# A nanobody against the helical face of a Paracoccus yeei histidine kinase

The surface covered by this nanobody was helical and mostly nonpolar. One stretch offered a histidine among alanines and a leucine. Another ran from a methionine and an isoleucine, across a low patch of glycine and valine, to a serine available for hydrogen bonding. The target was a histidine kinase from Paracoccus yeei, possibly just one domain of it.

Target sequence: MNIQTNEPRSFADASLHVILADLQCKAAHIDALARAIENMLLSKSPDHMIIAGVASAIVMLTSDMDKEFDKIESPEGGAA

Starting nanobody: DVQLVESGGGLVQPGGSLRLSCAASGDIFILIVMGWYRQAPGKQRELVATITTQGDTNYADSVKGRFTISRDNAKNTVYLQMNSLRPEDTAVYYCNADVFDIELGFLDYWGQGTLVTVSS

Modelled complex:
Amino acid sequence: MNIQTNEPRSFADASLHVILADLQCKAAHIDALARAIENMLLSKSPDHMIIAGVASAIVMLTSDMDKEFDKIESPEGGAA
Amino acid sequence: DVQLVESGGGLVQPGGSLRLSCAASGDIFILIVMGWYRQAPGKQRELVATITTQGDTNYADSVKGRFTISRDNAKNTVYLQMNSLRPEDTAVYYCNADVFDIELGFLDYWGQGTLVTVSS
């Protein structure tokens, strides 16, 4: 999902909008998952396996975000 | 919606081995935990094994050392390797996925089950 201007400044600018949208989506999911952990820990019957699963999913999302940041560093094919 | 398709069940002699598979497809939410449960005739459904996306596992005491759960994140598939099977392992085995949707919260899905019969 891209928001484009009438005057793209470079090829990298168009790709940047896609990367930033993906990062924002992942951040929203991490926020929701972290709040779910907090709520479960405050409950009377915390489910330890679900809490571990949520934490595991957060780790995966942050790793994916790190890879998205790598795309900003190397937008044209990954020579680092 | 998520669809879970189990395979690999069947008839096996005591001491034998089977490998169950469960492939998740459809509109994939954030996977939290996947796992296997089983239900023998006249008994309650019980946990067998669970696994997180980072590979953290949990096993029922009755299967520790004999069963191994694993996953292939690229295929959204989990496996249950069942070794040293015993007649008391006879049951319908169900795949389960606990997922998270940002709008709906936690949801869980179940497969249709695959029958494992351990008999001489």
């Amino acid at each position: 999902m891209n928001i484009q201007t009438n005057e793209p400044r470079s090829f990298a600018d168009a790709s940047l909008h896609v990367i930033l949208a993906d990062l924002q989506c992942k951040a929203a999911h991490i926020d929701a998952l972290a709040r779910a952990i907090e709520n479960m820990l405050l409950s009377k019957s915390p489910d330890h396996m679900i809490i571990a699963g949520v934490a595991s999913a957060i780790v995966m999302l942050t790793s994916d975000m790190d890879k998205e940041f790598d795309k900003i560093e190397s937008p044209e094919g990954g020579a680092a | 919606d998520v669809q879970l398709v189990e395979s690999g069940g069947g008839l096996v002699q005591p001491g034998g081995s089977l490998r169950l598979s469960c492939a998740a497809s459809g509109d994939i939410f954030i996977l939290i935990v996947m796992g296997w449960y089983r239900q023998a005739p006249g008994k309650q459904r019980e946990l067998v094994a669970t696994i997180t996306t980072q590979g953290d596992t949990n096993y029922a005491d009755s299967v520790k050392g004999r069963f191994t759960i694993s996953r292939d994140n690229a295929k959204n598939t989990v496996y249950l390797q069942m070794n040293s099977l015993r007649p008391e392992d006879t049951a319908v085995y169900y795949c389960n996925a606990d997922v998270f949707d940002i709008e709906l919260g936690f949801l869980d899905y179940w497969g249709q089950g695959t029958l494992v019969t351990v008999s001489s």

Residues are numbered sequentially along each chain, not by an antibody scheme. All structures and outcomes were computed rather than measured, so each statement about binding is a prediction drawn from a modeled interface. Each design was made from the best one so far, called the incumbent, and compared with it.

## The central patch and the loops around it

Design 1 made the edit Val33→Ile in CDR1, where the valine lay against target Met49 and Ile50. The predicted effect was neutral, and the starting design remained the incumbent. Isoleucine kept those partners and also reached target Gly53. There seemed to be room for an extra methyl group, but little to gain from it.

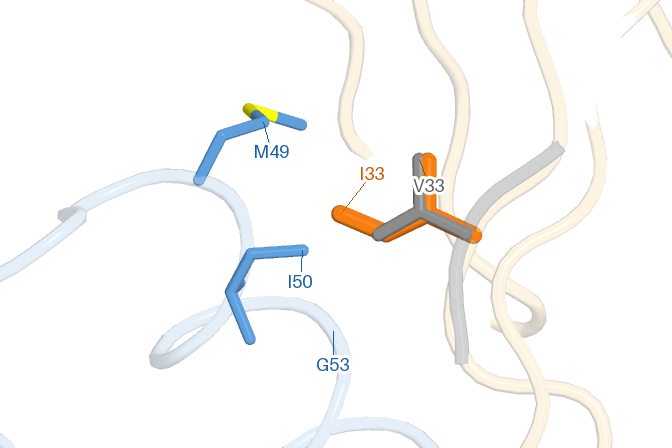
Val33→Ile beside target Met49, Ile50 and Gly53, with the old side chain in gray, the new one in orange and the target's residues in blue. Each close-up shows one of several predicted models, with close polar atoms joined by dashes; some don't hold up in repeat predictions, and the text doesn't count them.

Design 2 tried Phe100→Ile in CDR3, replacing a ring that rested on target Ala32 and Leu33. It was expected to be a far weaker binder and was set aside. The model could not place the nanobody with confidence, so there were no new contacts to read. A flat ring can cover a shallow surface of alanine and leucine, which a shorter, branched side chain probably did less well.

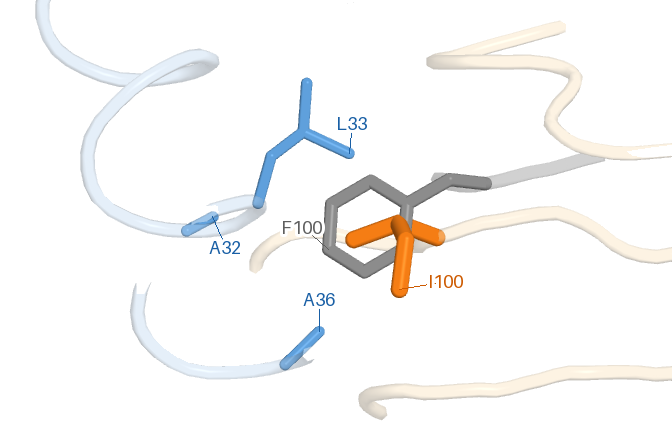
Phe100→Ile with target Ala32, Leu33 and Ala36.

Design 3 combined Ile32→Gln, Thr50→Arg and Ile102→Leu. In CDR1, Ile32 had covered target Gly53 and Val54; in CDR2, Thr50 had touched target Met49; and in CDR3, Ile102 had met target Ala28, His29 and Ala32. The predicted effect was strongly negative, and the edits were dropped. Again no reliable binding arrangement emerged. Placing an amide and a charged group against nonpolar surface may have been costly, but no single edit could be blamed.

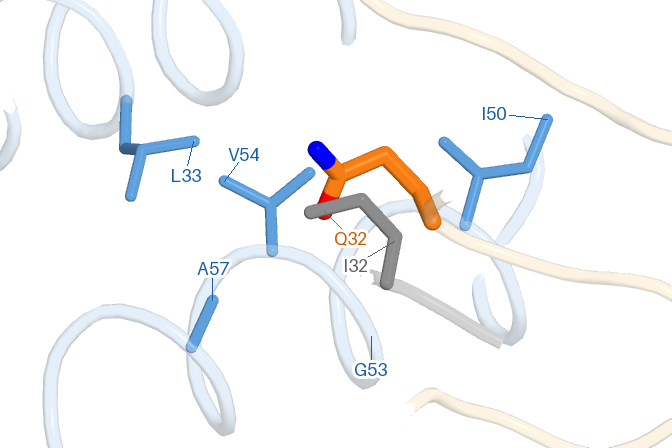
Ile32→Gln with target Leu33, Ile50, Gly53, Val54 and Ala57.

## The Met49 end and the edge of CDR1

Design 4 reversed a charge in CDR3 with Asp98→Lys, at a position that touched target Ile50. Expected to be a stronger binder, it became the incumbent. Lysine lay against both Met49 and Ile50 of the target, while binder Val33 lost touch with target Ile50 and binder Phe106 with target Met40. No salt bridge appeared. A likely explanation was that lysine's long hydrocarbon stem suited these nonpolar neighbors, whereas aspartate held its charge close to them.

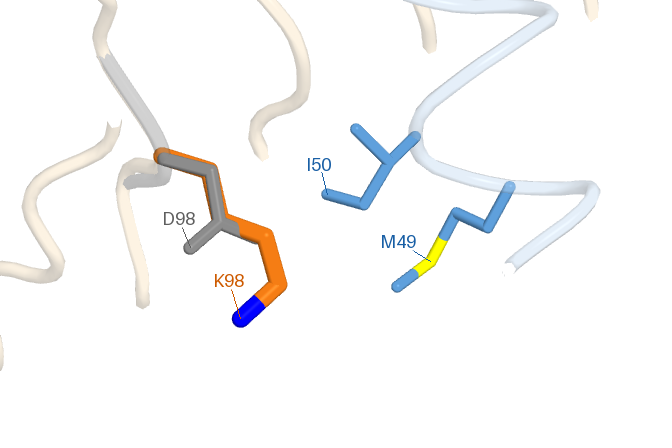
Asp98→Lys next to target Met49 and Ile50.

Design 5 introduced Leu31→Asn in CDR1, where the leucine only grazed target Ala57. Predicted binding was essentially unchanged, and the edit was not kept. Asparagine made the same marginal contact. The position probably sat too far outside the interface for its polarity to matter.

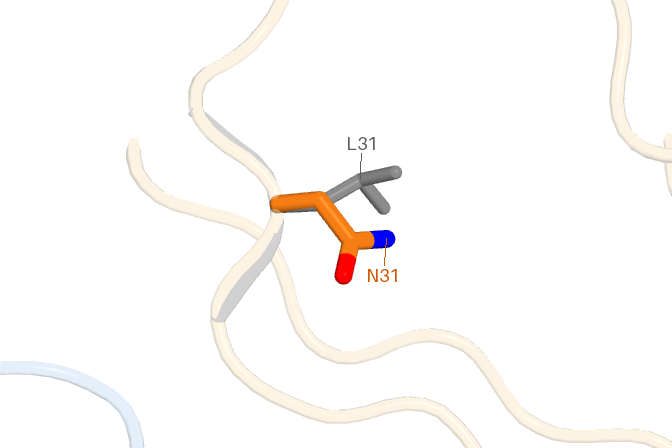
Leu31→Asn, with no target residue near enough to be drawn.

Design 6 carried Thr50→Trp in CDR2, where the small threonine had reached only target Met49. The predicted effect was positive, and this design took over as the incumbent, with Lys98 retained. Tryptophan spread across target His48, Met49 and Ala52, and binder Thr52 also came to touch target Ala52. Methionine packs well against aromatic rings, so the gain plausibly came from laying a broad ring over a side chain that threonine had covered poorly.

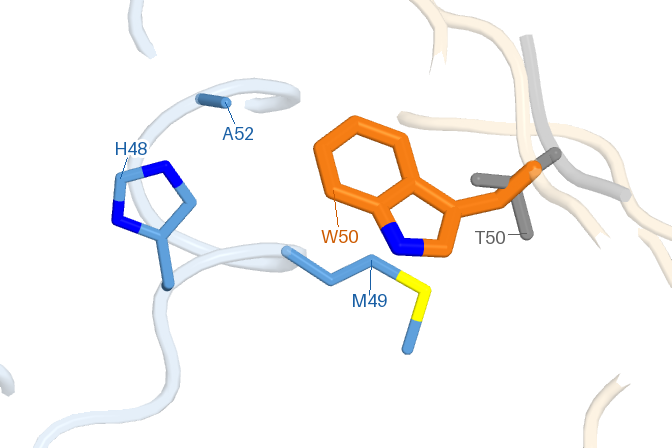
Thr50→Trp with target His48, Met49 and Ala52.

## The nonpolar contacts of CDR1 and CDR3

Design 7 brought together Ile30→Leu, Ile32→Thr and Trp50→Leu. In the incumbent, Ile30 touched target His29 and Leu61, Ile32 covered target Gly53 and Val54, and Trp50 lay over target His48, Met49 and Ala52. The result was expected to be a much weaker binder, and the incumbent stood.

Binder Leu30 kept only target His29, binder Leu50 kept only target Met49, and binder Thr32 had the same partners as before. Packing also shifted elsewhere: binder Phe29 gained target His29, for example, while binder Lys98 lost target Met49 and binder Ile102 lost target Ala28. Removing the ring at position 50 and putting a hydroxyl on the nonpolar patch were both plausible costs, though they could not be separated from each other or from the edit at position 30.

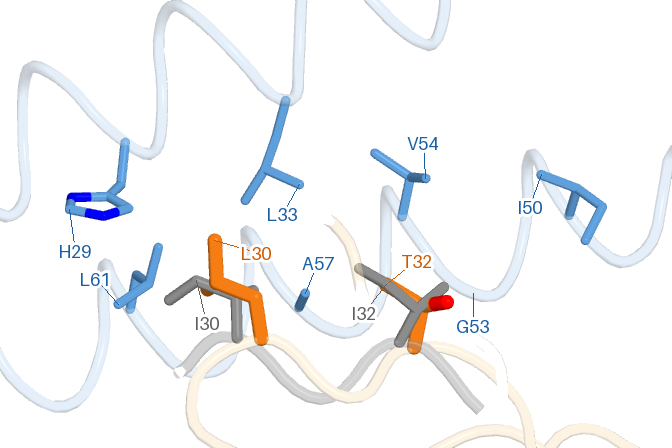
Ile32→Thr and Ile30→Leu among target His29, Leu33, Ile50, Gly53, Val54, Ala57 and Leu61.

Design 8 repeated Phe100→Ile, now with Lys98 and Trp50 present. The ring still rested on target Ala32 and Leu33. Its replacement had a large negative predicted effect and was rejected. This time the contacts could be read: isoleucine touched target Leu33 and Ala36 but not Ala32, which binder Ile102 also lost, while binder Ile32 picked up target Ile50. The phenylalanine therefore seemed both to cover target Ala32 and to help seat the neighboring part of CDR3.

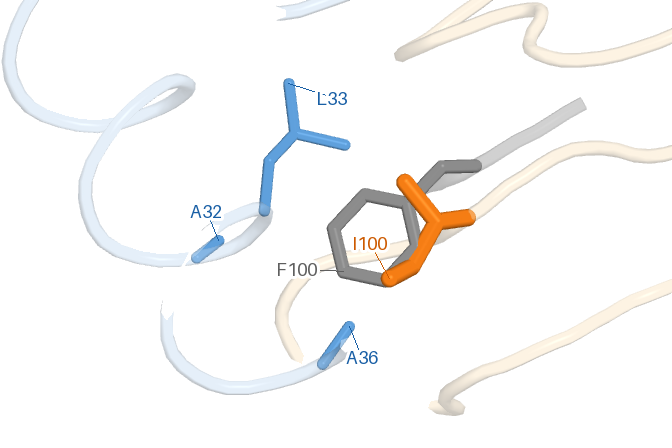
Phe100→Ile shown against target Ala32, Leu33 and Ala36.

Design 9 joined Ile32→Thr, Phe100→Ile and Ile102→Leu. The original residues covered, respectively, target Gly53 and Val54, target Ala32 and Leu33, and target Ala28, His29 and Ala32. This design was expected to be a far weaker binder than the incumbent and went no further. Binder Thr32 kept its partners, but Ile100 held only target Leu33 and Leu102 only target His29. Since Phe100→Ile had a large predicted cost alone, it could account for the result, leaving the other edits unjudged.

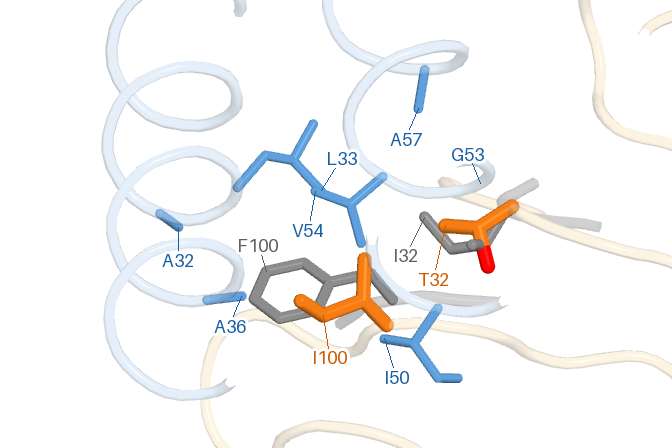
Ile32→Thr and Phe100→Ile with target Ala32, Leu33, Ala36, Ile50, Gly53, Val54 and Ala57.

Design 10 made the single edit Ile32→Val, over target Gly53 and Val54. Predicted binding stayed about level, so the incumbent kept its isoleucine. Valine touched the same residues, suggesting that a short, branched, nonpolar side chain was enough. Threonine has nearly the same shape as valine, but it had appeared only alongside other edits, so the cost of its hydroxyl remained uncertain.

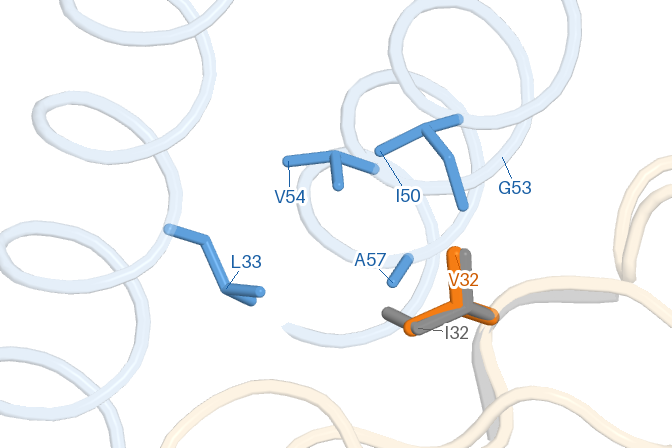
Ile32→Val near target Leu33, Ile50, Gly53, Val54 and Ala57.

Design 11 returned to Val33→Ile, with the valine now touching only target Met49. The predicted effect was again neutral, and valine stayed. Isoleucine added target Gly53 just as binder Thr52 lost it, so the larger side chain may simply have taken over surface from a neighbor.

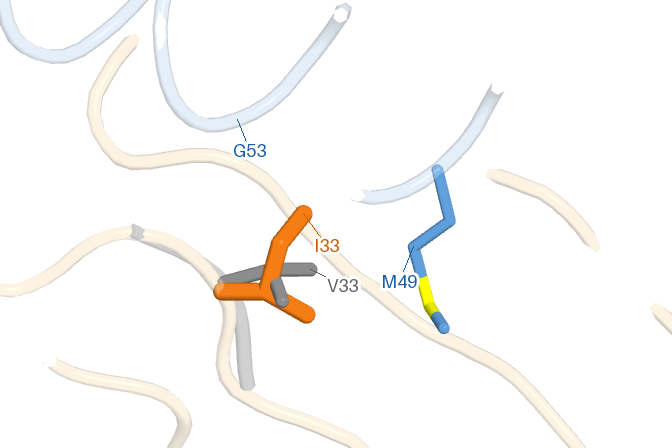
Val33→Ile with target Met49 and Gly53.

## Around target His29 and Ser56

Design 12 edited every CDR, with Ile30→Val, Thr53→Val and Phe106→Ile. Binder Ile30 had touched target His29 and Leu61. Binder Thr53 had hydrogen-bonded to target Ser56 through its backbone and its side chain, and binder Phe106 had lain against target Ala36, Ile50 and Val54. Together the edits had a positive predicted effect, and all were carried into the new incumbent.

Val30 now sat against target His29 and Leu33, and the adjacent binder Phe29 gained target Cys25 and His29. Val53 gave up the side-chain hydrogen bond but kept the backbone one, and pressed against target Ser56 and Met60. Ile106 retained only target Ile50. Better seating of CDR1 and nonpolar cover for target Met60 may have outweighed the lost contacts, but none of these edits was tested alone.

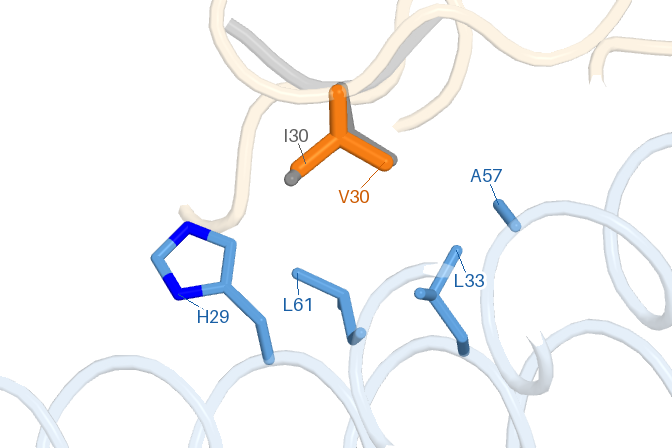
Ile30→Val with target His29, Leu33, Ala57 and Leu61.

Design 13 applied Val30→Gly, removing the side chain that touched target His29 and Leu33. It was expected to be a weaker binder, and Val30 was retained. Glycine made no lasting contact with the target. Binder Phe29 also lost target Cys25, although binder Phe100 gained target Ala36. The valine probably supplied useful packing and may have steadied the loop, which glycine would leave more flexible.

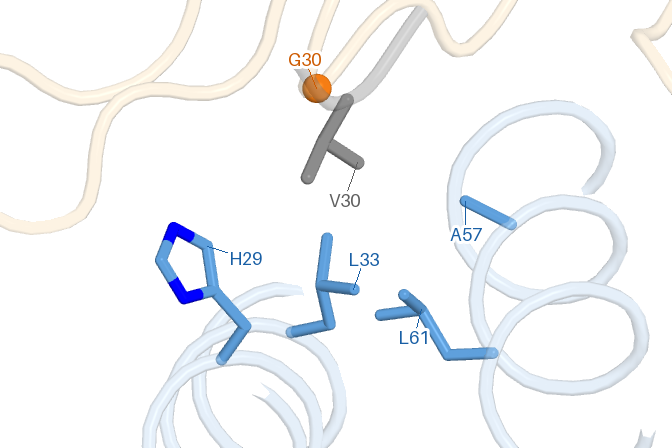
Val30→Gly beside target His29, Leu33, Ala57 and Leu61.

## CDR2 and its neighbors

Design 14 exchanged one aromatic residue for another with Trp50→Tyr. In this incumbent, the tryptophan touched target Met49 and Ala52. The predicted effect was negligible, and tryptophan stayed. Tyrosine touched only target Met49, which suggested that a ring against the methionine mattered more than the additional reach of tryptophan.

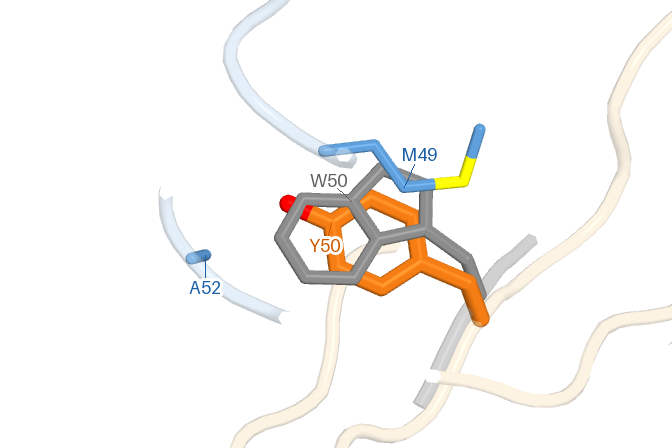
Trp50→Tyr with target Met49 and Ala52.

Design 15 combined Ile32→Val, Val33→Ile and Asp56→Ser. Binder Ile32 covered target Gly53 and Val54, binder Val33 touched target Met49, and binder Asp56 in CDR2 had no persistent partner. The design was expected to bind about as well as the incumbent and did not replace it. Val32 kept its contacts, Ile33 again gained target Gly53 as binder Thr52 lost it, and the new serine stayed clear of the target. The CDR1 edits seemed as interchangeable together as they had been separately.

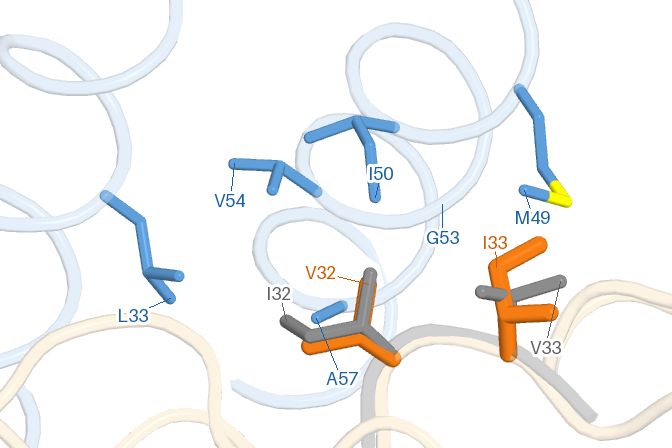
Ile32→Val and Val33→Ile with target Leu33, Met49, Ile50, Gly53, Val54 and Ala57.

Design 16 grouped Ile32→Val with Asp56→Ser and Asp101→Ser. The isoleucine lay over target Gly53 and Val54, while neither aspartate, in CDR2 or CDR3, touched the target consistently. Predicted binding hardly moved, and the incumbent was kept. Val32 preserved its contacts, neither serine found a partner, and binder Phe29 shifted from target Cys25 to Leu61. Removing negative charge away from the contact surface brought no evident benefit, hinting that the effect of Asp98→Lys had been local.

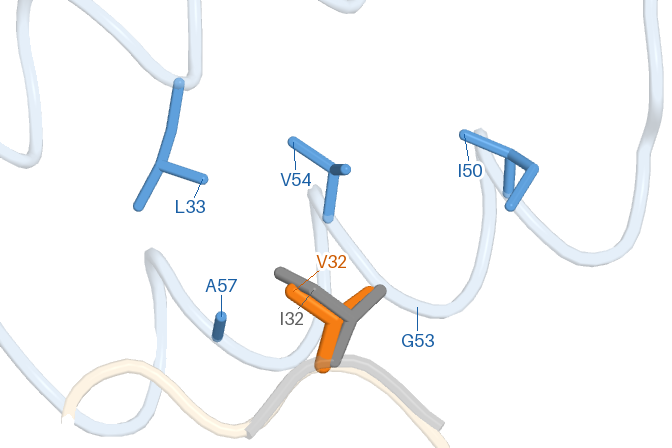
Ile32→Val shown with target Leu33, Ile50, Gly53, Val54 and Ala57.

## The whole interface

Design 12 was the best overall, carrying Ile30→Val, Thr50→Trp, Thr53→Val, Asp98→Lys and Phe106→Ile. It was expected to be a far stronger binder than the starting nanobody, and its interface was modeled with confidence.

Final nanobody: DVQLVESGGGLVQPGGSLRLSCAASGDIFVLIVMGWYRQAPGKQRELVAWITVQGDTNYADSVKGRFTISRDNAKNTVYLQMNSLRPEDTAVYYCNAKVFDIELGILDYWGQGTLVTVSS

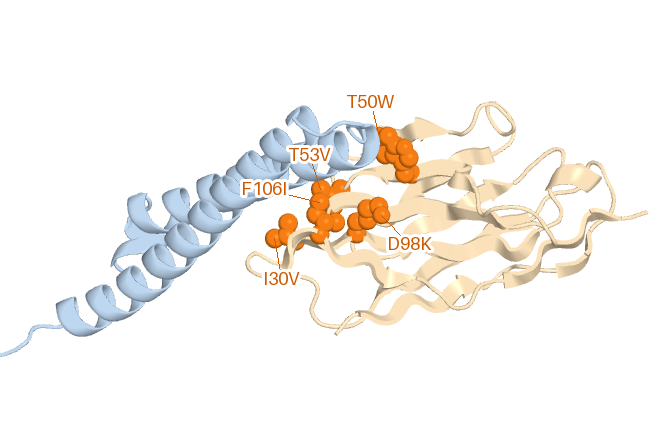
The whole final complex, with the target in pale blue, the binder in pale orange and the side chains that differ from the start as orange spheres.

## What this target wants from a binder

On the helix bearing target His29, the predictions favored phenylalanine at binder position 100, over target Ala32 and Leu33, and a small branched nonpolar residue such as valine at position 30. Binder Phe29 and Ile102 completed that patch, though neither was edited alone.

Around target Met49 and Ile50, they favored an aromatic ring at binder position 50, either tryptophan or tyrosine, and lysine over aspartate at position 98. Valine and isoleucine served equally at binder positions 32 and 33. Target Ser56 was the polar anchor, hydrogen-bonded by binder Thr52 and the backbone of binder Val53 and Gln54. Val53 and Ile106 were supported only as a set with Val30.

The predictions argued most clearly against isoleucine at binder position 100 and glycine at position 30. Glutamine or threonine at 32, arginine or leucine at 50, and leucine at 30 or 102 appeared only in combinations expected to bind far more weakly, so they deserve caution without being individually ruled out. The edits at binder positions 31, 56 and 101, at or beyond the edge of the contact surface, offered no predicted gain.